A nanobody against a bacterial thioredoxin-dependent peroxiredoxin

The starting design was a nanobody that sat on a helix of a bacterial thioredoxin-dependent peroxiredoxin and on the loops nearby. All structures and outcomes here are model predictions, and none was checked by experiment. Residues are numbered sequentially along each chain, without an antibody numbering scheme.

Target: MPATTLVDGEGKTIELREKIGRPLVVYFYPKDDTFGCTKEACTFRDHYEDFLGAGADVIGVSRDDAESHAKFKAQNRLPFMLLTDPGGKVANAWNVKGPLGLPGRVTFVFDKAGVLRHKFESAIRFGKHVEEALEMVKKLARG

Starting nanobody: DVQLQASGGGSVQAGGSLRLSCVASQNNLNFQFMGWYRQVPGSQRERVALIINENILYAGSVEGRFTISRDNAKNSIYLQMNNLKPEDSAVYYCRAFLRSDYWGQGTQVTVSS

Structure prediction before any mutation:
């Protein structure tokens, strides 16, 4: 897992490597409050207890600021963290940069040691992002 | 080890109300999530209501009729079920999660027309 500097809803700097010790699903999405991003987030929401039950956590990452994330979470009852990637630095470093300076839609699954075990990129297969990530974390829980 | 004890089921006519209770055997546990699930024989267990990281989620079929609540002082969660329908008949299970899954034994709800 590469080093990161992300920002939470309170302006606190978050380093994802400090979350090593459990499987972590990190998904990048272009922008809050759009149809595709809302569909993807709500699908992660509807399965979030399954991720937690398999020992994993879920984090969403976009360039949107803390106020936008707070509104997006409240409107859609999203129970997992949404983090801000200022300037798209993390998206660029992880090679997930999309058009017009926005991140592409990519989901990563890291194991408890911080090793990348799954990567899925699709602009439109919203449900598959969630389905494959959950499948991977369940596999990691077994082994 | 945490044990969950579910109660409050029973038989009621359509349009009636029931309140389910689930008591955890240990105090002051910060469960990551707690909720209610239900199962009809021959079907998969389905989520009814969930409290997860300060969010409350309901199945669409029960939204507006059921209310989940938590009383930390009593280590309990509740499901207030109003305007019950025959299709709400099922065994209701409480669930709590903190690094491990804990399930109650279930309580039967039967709604007659």
């Amino acid at each position: 897992m590469p080093a990161t500097t992300l920002v939470d809803g309170e302006g606190k700097t978050i380093e994802l490597r400090e979350k090593i010790g459990r499987p972590l699903v990190v998904y990048f999405y272009p922008k809050d409050d759009t149809f595709g991003c809302t569909k993807e987030a709500c699908t992660f929401r509807d399965h979030y207890e399954d991720f937690l039950g398999a020992g994993a956590d879920v984090i969403g990452v976009s360039r949107d600021d803390a106020e936008s994330h707070a509104k997006f979470k409240a409107q859609n009852r999203l129970p997992f963290m949404l983090l801000t990637d200022p300037g798209g630095k993390v998206a660029n470093a992880w090679n997930v940069k999309g058009p017009l300076g926005l991140p592409g839609r990519v989901t990563f699954v890291f194991d408890k040691a911080g090793v990348l075990r799954h990567k899925f990129e699709s602009a439109i297969r919203f449900g598959k992002h969630v389905e494959e990530a959950l499948e991977m974390v369940k596999k990691l829980a077994r082994g | 080890d945490v044990q969950l004890q579910a109660s409050g089921g029973g038989s009621v006519q359509a349009g009636g109300s029931l309140r389910l209770s689930c008591v955890a055997s240990q105090n002051n546990l910060n469960f990551q999530f707690m909720g209610w699930y239900r199962q009809v024989p021959g079907s998969q267990r389905e989520r009814v209501a969930l409290i997860i990281n300060e969010n409350i989620l309901y199945a669409g079929s029960v939204e507006g009729r059921f209310t989940i609540s938590r009383d930390n002082a009593k280590n309990s969660i509740y499901l207030q079920m109003n305007n019950l329908k025959p299709e709400d008949s099922a065994v209701y299970y409480c669930r709590a999660f903190l690094r491990s899954d804990y399930w109650g034994q279930g309580t039967q709800v039967t709604v007659s027309s």

The binder's Phe33 (CDR1), Leu50 and Ile52 (CDR2) and Phe97 (CDR3) covered the helix around the target's Glu49 and Leu52, while CDR2 also reached the target's Arg77 and Pro79. Framework Arg47 formed salt bridges with the target's Asp46 and Glu49, and framework Glu63 with its Arg77. Each mutant was compared with its parent, the best design up to that point.

Phe33 to Ile, together with Leu57 to Glu in CDR2, ranked worse. Phe33 had lain against the target's Glu49 and Leu52, and Leu57 against its Arg45 and Arg77. Glutamate might seem suited to two arginines, but the mutant had no reliable placement, and either mutation could have been responsible.

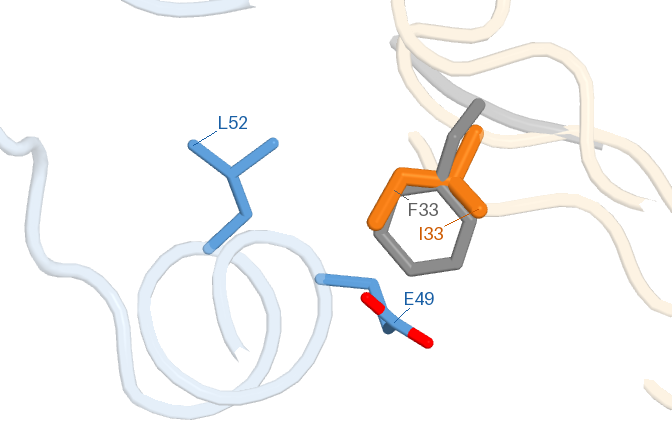
Phe33 to Ile, overlaid on the parent's pose by the target's Glu49 and Leu52, with the old side chain gray, the new one orange and target residues blue. The close-ups each come from a single predicted structure, whose polar contacts are dashed; the text counts only contacts that most of the models share.

Ile52 to Phe with Phe97 to Leu also ranked lower. Ile52 had nestled among the target's Tyr48, Glu49, Leu52 and Pro79, and Phe97 had covered its Leu52 and Gly53. Both sites stayed hydrophobic, yet the binding mode became uncertain, suggesting that shape mattered at one or both.

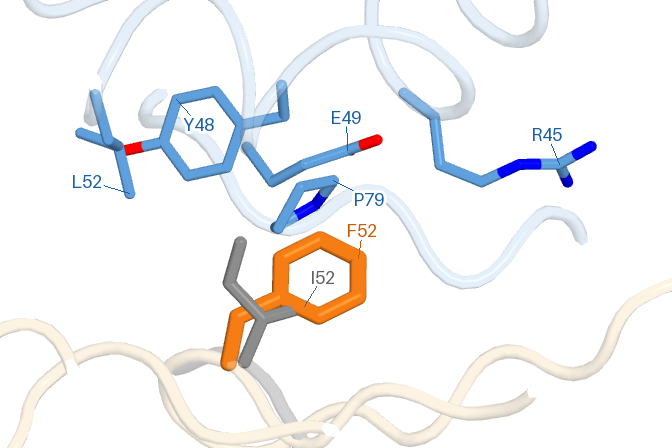
Ile52 to Phe among the target's Arg45, Tyr48, Glu49, Leu52 and Pro79.

Ile52 to Val alone gave a poorer predicted binder, again without a dependable pose. Valine is only one carbon smaller, but that carbon may have been needed to fill the space between the target's Tyr48 and Pro79.

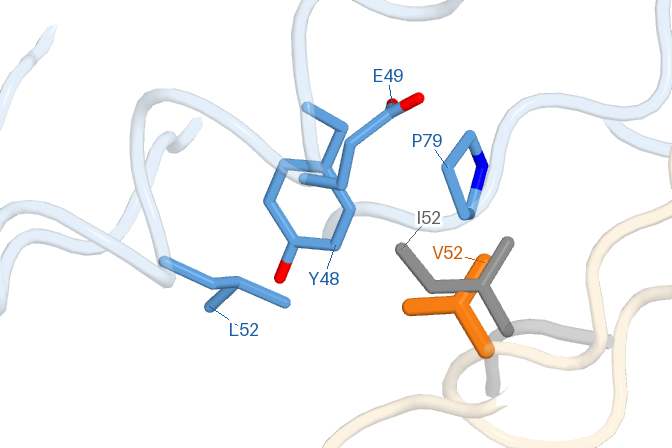
Ile52 to Val beside the target's Tyr48, Glu49, Leu52 and Pro79.

With Leu57 to Phe, the design ranked worse. Leucine had rested against the target's Arg45 and Arg77, and the mutant could not be placed with confidence. Aromatic rings can stack on arginine, but this one perhaps fitted less easily.

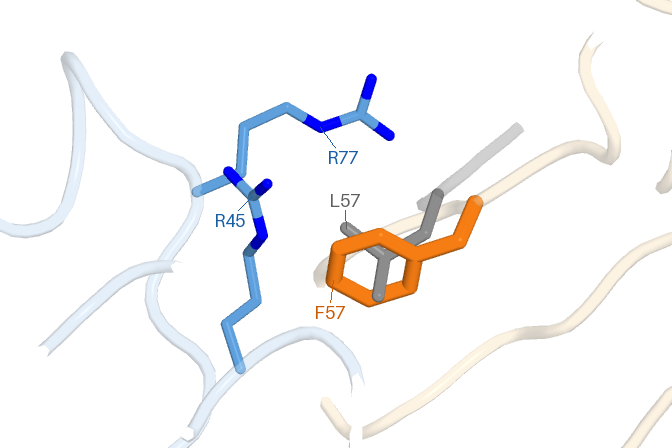
Leu57 to Phe near the target's Arg45 and Arg77.

Asn53 to Trp, in CDR2, ranked lower. The asparagine had touched the target's Pro79 and hydrogen-bonded to its backbone. No convincing pose emerged with tryptophan, which may have been too bulky there.

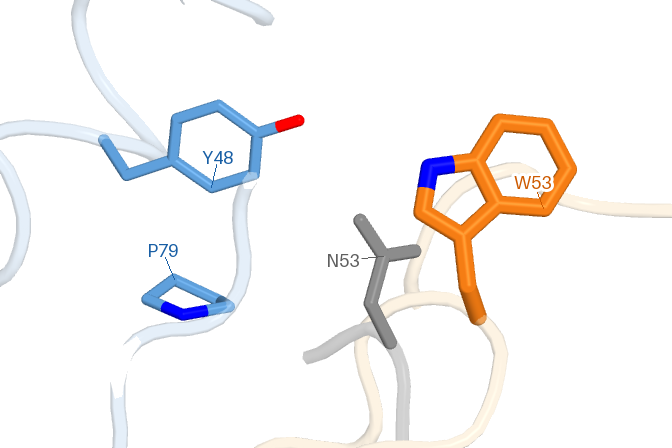
Asn53 to Trp near the target's Tyr48 and Pro79.

Arg99 to Trp, in CDR3, ranked better. Arginine had made no consistent contact, whereas tryptophan lay against the target's Arg22, Leu52, Gly55, Ala56 and Asp57 and formed a backbone hydrogen bond with Leu52. Its broad ring probably suited the surface left open by glycine and alanine. The binder's Arg95 also gained a salt bridge to the target's Asp50, though Phe33 and Ile52 lost some helix contacts. This mutant became the parent.

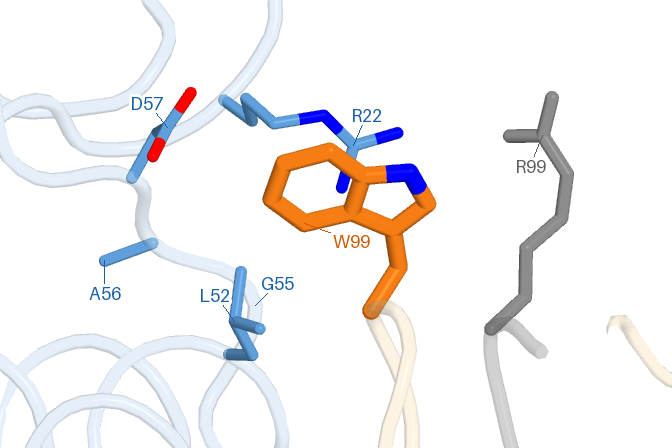
Arg99 to Trp against the target's Arg22, Leu52, Gly55, Ala56 and Asp57.

Arg95 to Lys in CDR3, paired with Trp99 to Tyr, ranked far worse. Although charge and aromatic character were kept, no trustworthy pose remained. Lysine may have paired less well with the target's Asp50, or tyrosine may have covered too little of tryptophan's patch.

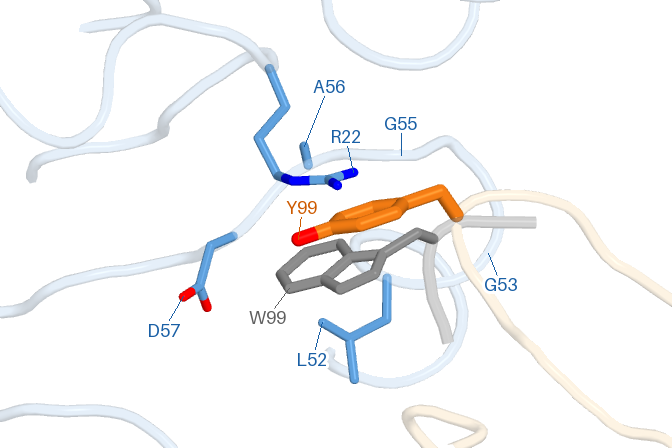
Trp99 to Tyr, overlaid on the parent's pose by the target's Arg22, Leu52, Gly53, Gly55, Ala56 and Asp57.

Leu50 to Gly and Asn55 to Gly, both in CDR2, made a much poorer predicted binder with no settled placement. Leu50 had pressed on the target's Glu49, while Asn55 had only grazed its Arg77, Leu78 and Pro79. Two glycines probably cost packing and loosened the loop.

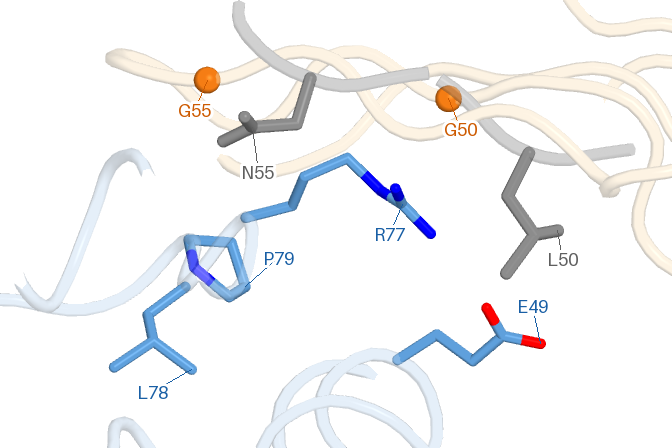
Asn55 to Gly and Leu50 to Gly near the target's Glu49, Arg77, Leu78 and Pro79.

Asn55 to Val ranked higher and was carried forward. Where asparagine had made glancing contact, valine sat against the target's Arg77 and Pro79, its nonpolar branches plausibly matching the proline ring and arginine's carbon chain. The binder's Arg47 also gained a hydrogen bond to the backbone of the target's Arg45, and Leu57 packed against that residue.

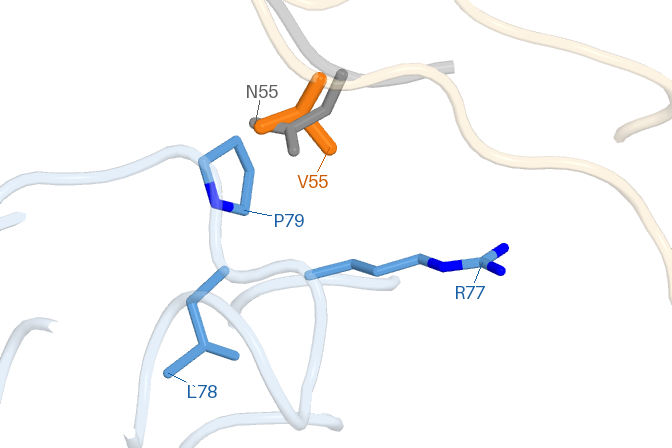
Asn55 to Val beside the target's Arg77, Leu78 and Pro79.

Ile56 to Phe in CDR2, with Asp101 to Asn in CDR3, ranked about level with the parent, which was retained. Either residue at 56 only brushed the target's Arg77, and either residue at 101 touched its Gly53 and hydrogen-bonded to that backbone. Arg47 lost its bond to the target's Arg45 and its salt bridge to Asp46, at no evident net cost.

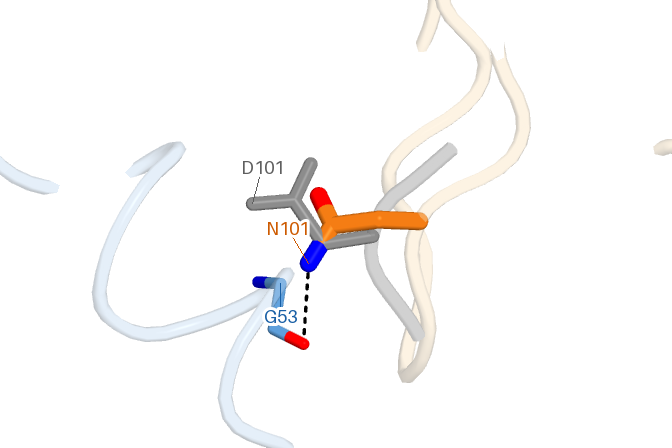
Asp101 to Asn next to the target's Gly53.

Phe97 to Tyr ranked far lower. Phenylalanine had contacted the target's Glu49 and Leu52 and bonded to Gly53 through the backbone. Tyrosine touched Leu52 and Gly53 and hydrogen-bonded to the Leu52 backbone, but the binder's salt bridges to Asp46 and Asp50 disappeared. Accommodating the hydroxyl may have shifted the binder.

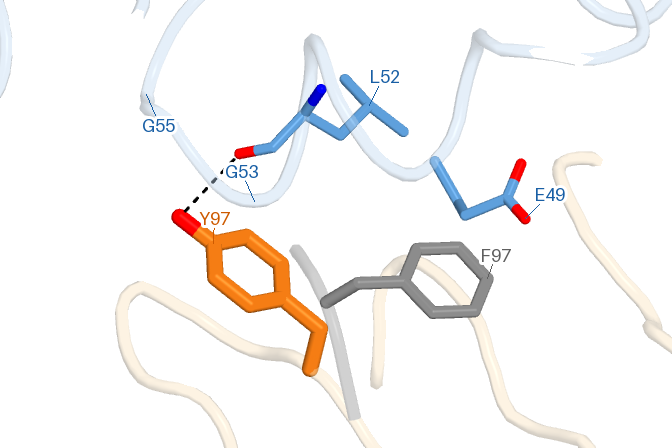
Phe97 to Tyr among the target's Glu49, Leu52, Gly53 and Gly55.

Ile56 to Phe combined with Phe97 to Gly ranked far better, giving a new parent. Phe56 still only skimmed the target's Arg77, and Gly97 made no lasting contact. Instead, CDR1 gained contacts, Gln32 with the target's Leu52 and Phe33 with its Glu49 and Gly53, while Trp99 lost its backbone bond. Removing the ring at 97 may have made room for CDR1, although neither mutation was tried alone.

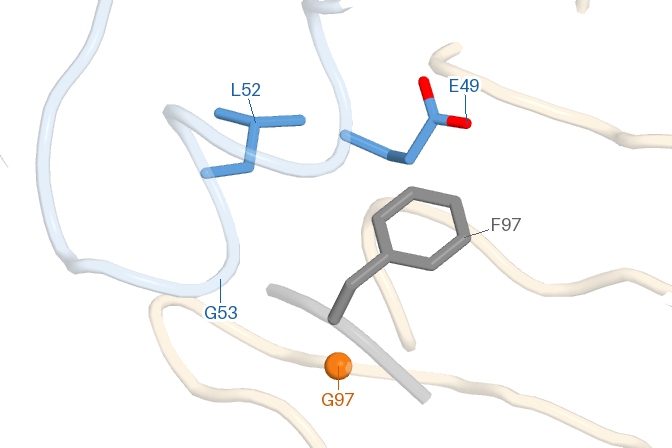
Phe97 to Gly near the target's Glu49, Leu52 and Gly53.

Arg95 to His with Ser100 to Gln, both in CDR3, ranked much worse. The shorter, mostly neutral histidine lost the salt bridge to the target's Asp50 and hardly reached its Glu49. Glutamine lacked serine's backbone hydrogen bond to the target's Leu52, and the bridge from Glu63 to the target's Arg77 also went. Any of these losses could have contributed.

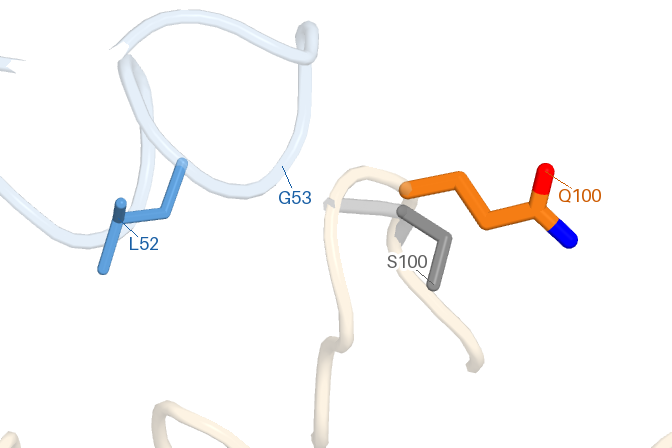
Ser100 to Gln beside the target's Leu52 and Gly53.

Phe33 to Trp produced a far poorer predicted binder. The larger ring kept the target's Glu49 and Leu52 but lost its Gly53, while the binder's Ile52 gained helix contacts. Crowding is possible, but these modest changes do not explain so large a drop.

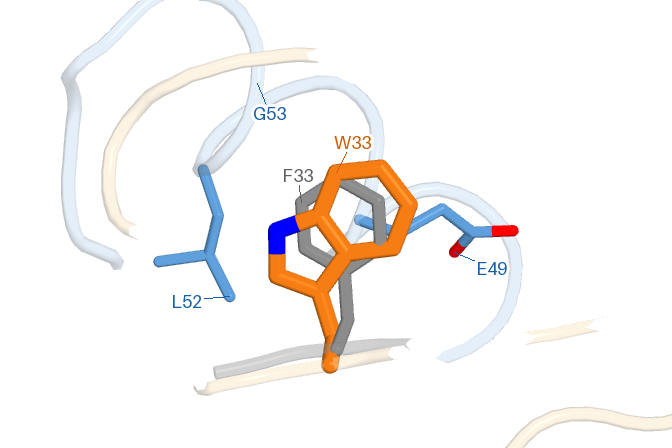
Phe33 to Trp against the target's Glu49, Leu52 and Gly53.

Gln32 to Ile plus Trp99 to Thr ranked far lower. Isoleucine met the target's Leu52 as glutamine had. Threonine, however, replaced tryptophan's broad coverage with faint contact at the target's Gly53 and Gly55, and Ser100 lost its backbone bond. The missing ring was the likelier cause.

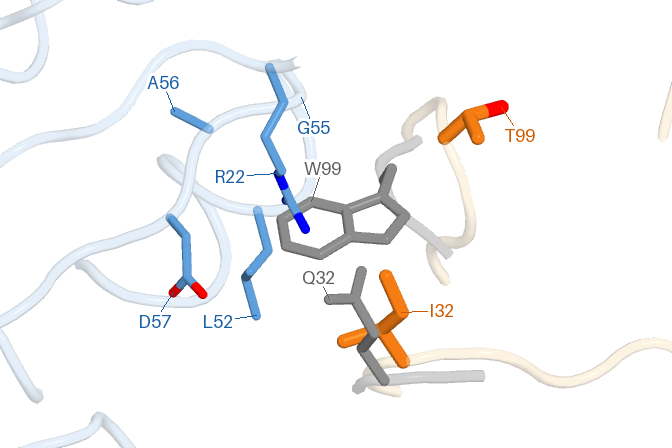
Trp99 to Thr and Gln32 to Ile near the target's Arg22, Leu52, Gly55, Ala56 and Asp57.

Asn53 to Trp together with Trp99 to Ile ranked far worse. Trp53 gave up the hydrogen bond to the target's Pro79 for marginal contact, Ile99 scarcely met the target's Leu52, Gly53 and Gly55, and Ser100 again lost its bond. Hydrophobicity alone seemed insufficient at 99, though Trp53 had already fared poorly by itself.

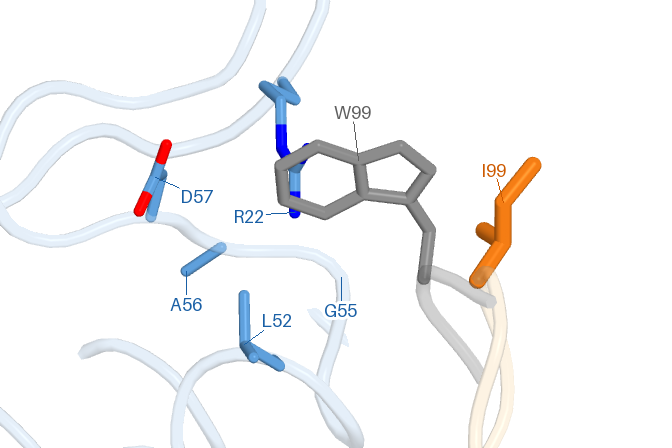
Trp99 to Ile near the target's Arg22, Leu52, Gly55, Ala56 and Asp57.

Asn53 to Ser left the ranking essentially unchanged, and the parent stayed. Serine rested on the target's Pro79 without the hydrogen bond, and the binder's Ile52 gained contact with the target's Glu49 and Leu52. The bond thus appeared dispensable when the side chain stayed small.

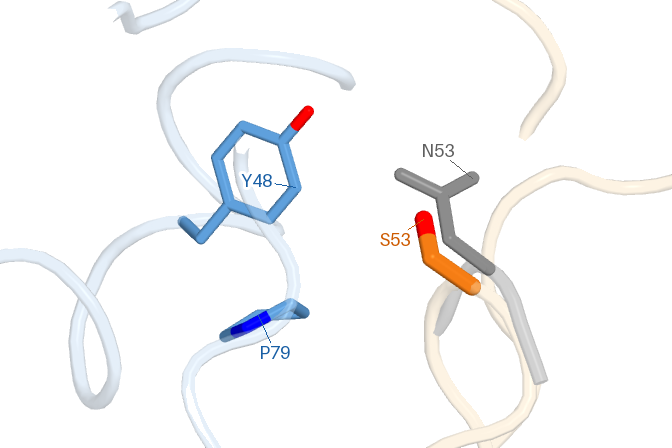
Asn53 to Ser by the target's Tyr48 and Pro79.

Ser100 to Arg ranked worse. The backbone hydrogen bond to the target's Leu52 was lost, and arginine only grazed that residue and Gly53. As with glutamine, a long side chain may have kept CDR3 from lying close.

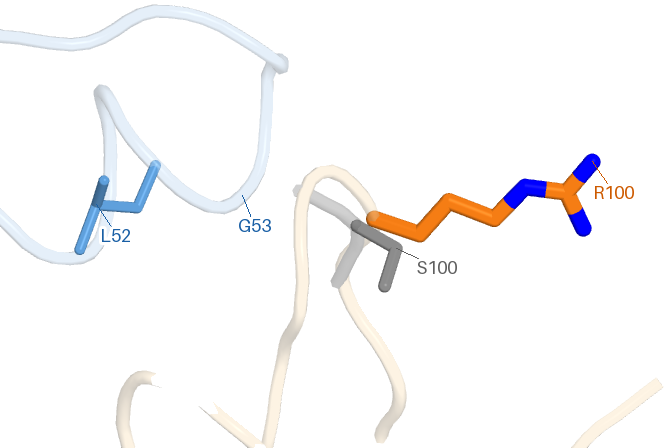
Ser100 to Arg beside the target's Leu52 and Gly53.

The best design overall carried Asn55 to Val, Ile56 to Phe, Phe97 to Gly and Arg99 to Trp. It ranked far above the start, with a confidently predicted interface.

Final nanobody: DVQLQASGGGSVQAGGSLRLSCVASQNNLNFQFMGWYRQVPGSQRERVALIINEVFLYAGSVEGRFTISRDNAKNSIYLQMNNLKPEDSAVYYCRAGLWSDYWGQGTQVTVSS

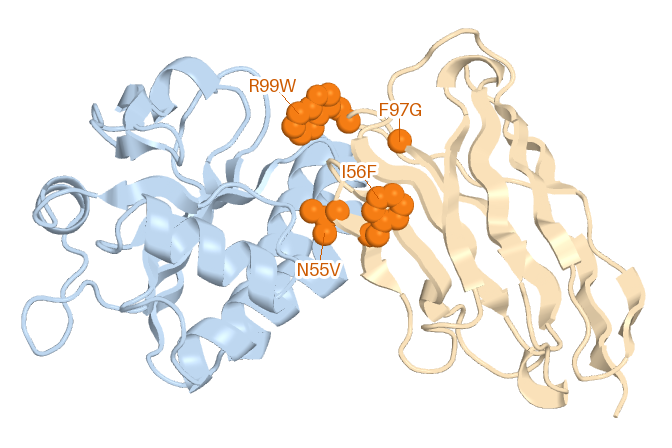
The final complex, with the target pale blue, the binder pale orange and side chains that differ from the start as orange spheres.

The predictions favored a binder with tryptophan at 99, covering the target's Arg22, Leu52, Gly55, Ala56 and Asp57, and phenylalanine at 33 on the helix. In CDR2 they favored medium-sized aliphatic side chains: Leu50 on the target's Glu49, Ile52 against its Tyr48 and Pro79, and Val55 and Leu57 along its Arg77. Position 53 accepted asparagine or serine. The target's acidic Asp46, Glu49 and Asp50 were met by the binder's Arg47 and Arg95, with Tyr37 adding a hydrogen bond to Glu49, while the binder's Glu63 paired with the target's Arg77.

Close to the end of the helix, the predictions preferred small residues, serine at 100 and glycine at 97, the latter seen only alongside Phe56. They argued against tryptophan at 33 or 53, valine at 52, phenylalanine at 57, tyrosine at 97 and long side chains at 100. Every mutant that replaced Arg95 or Trp99 also ranked far lower, although each carried a second mutation.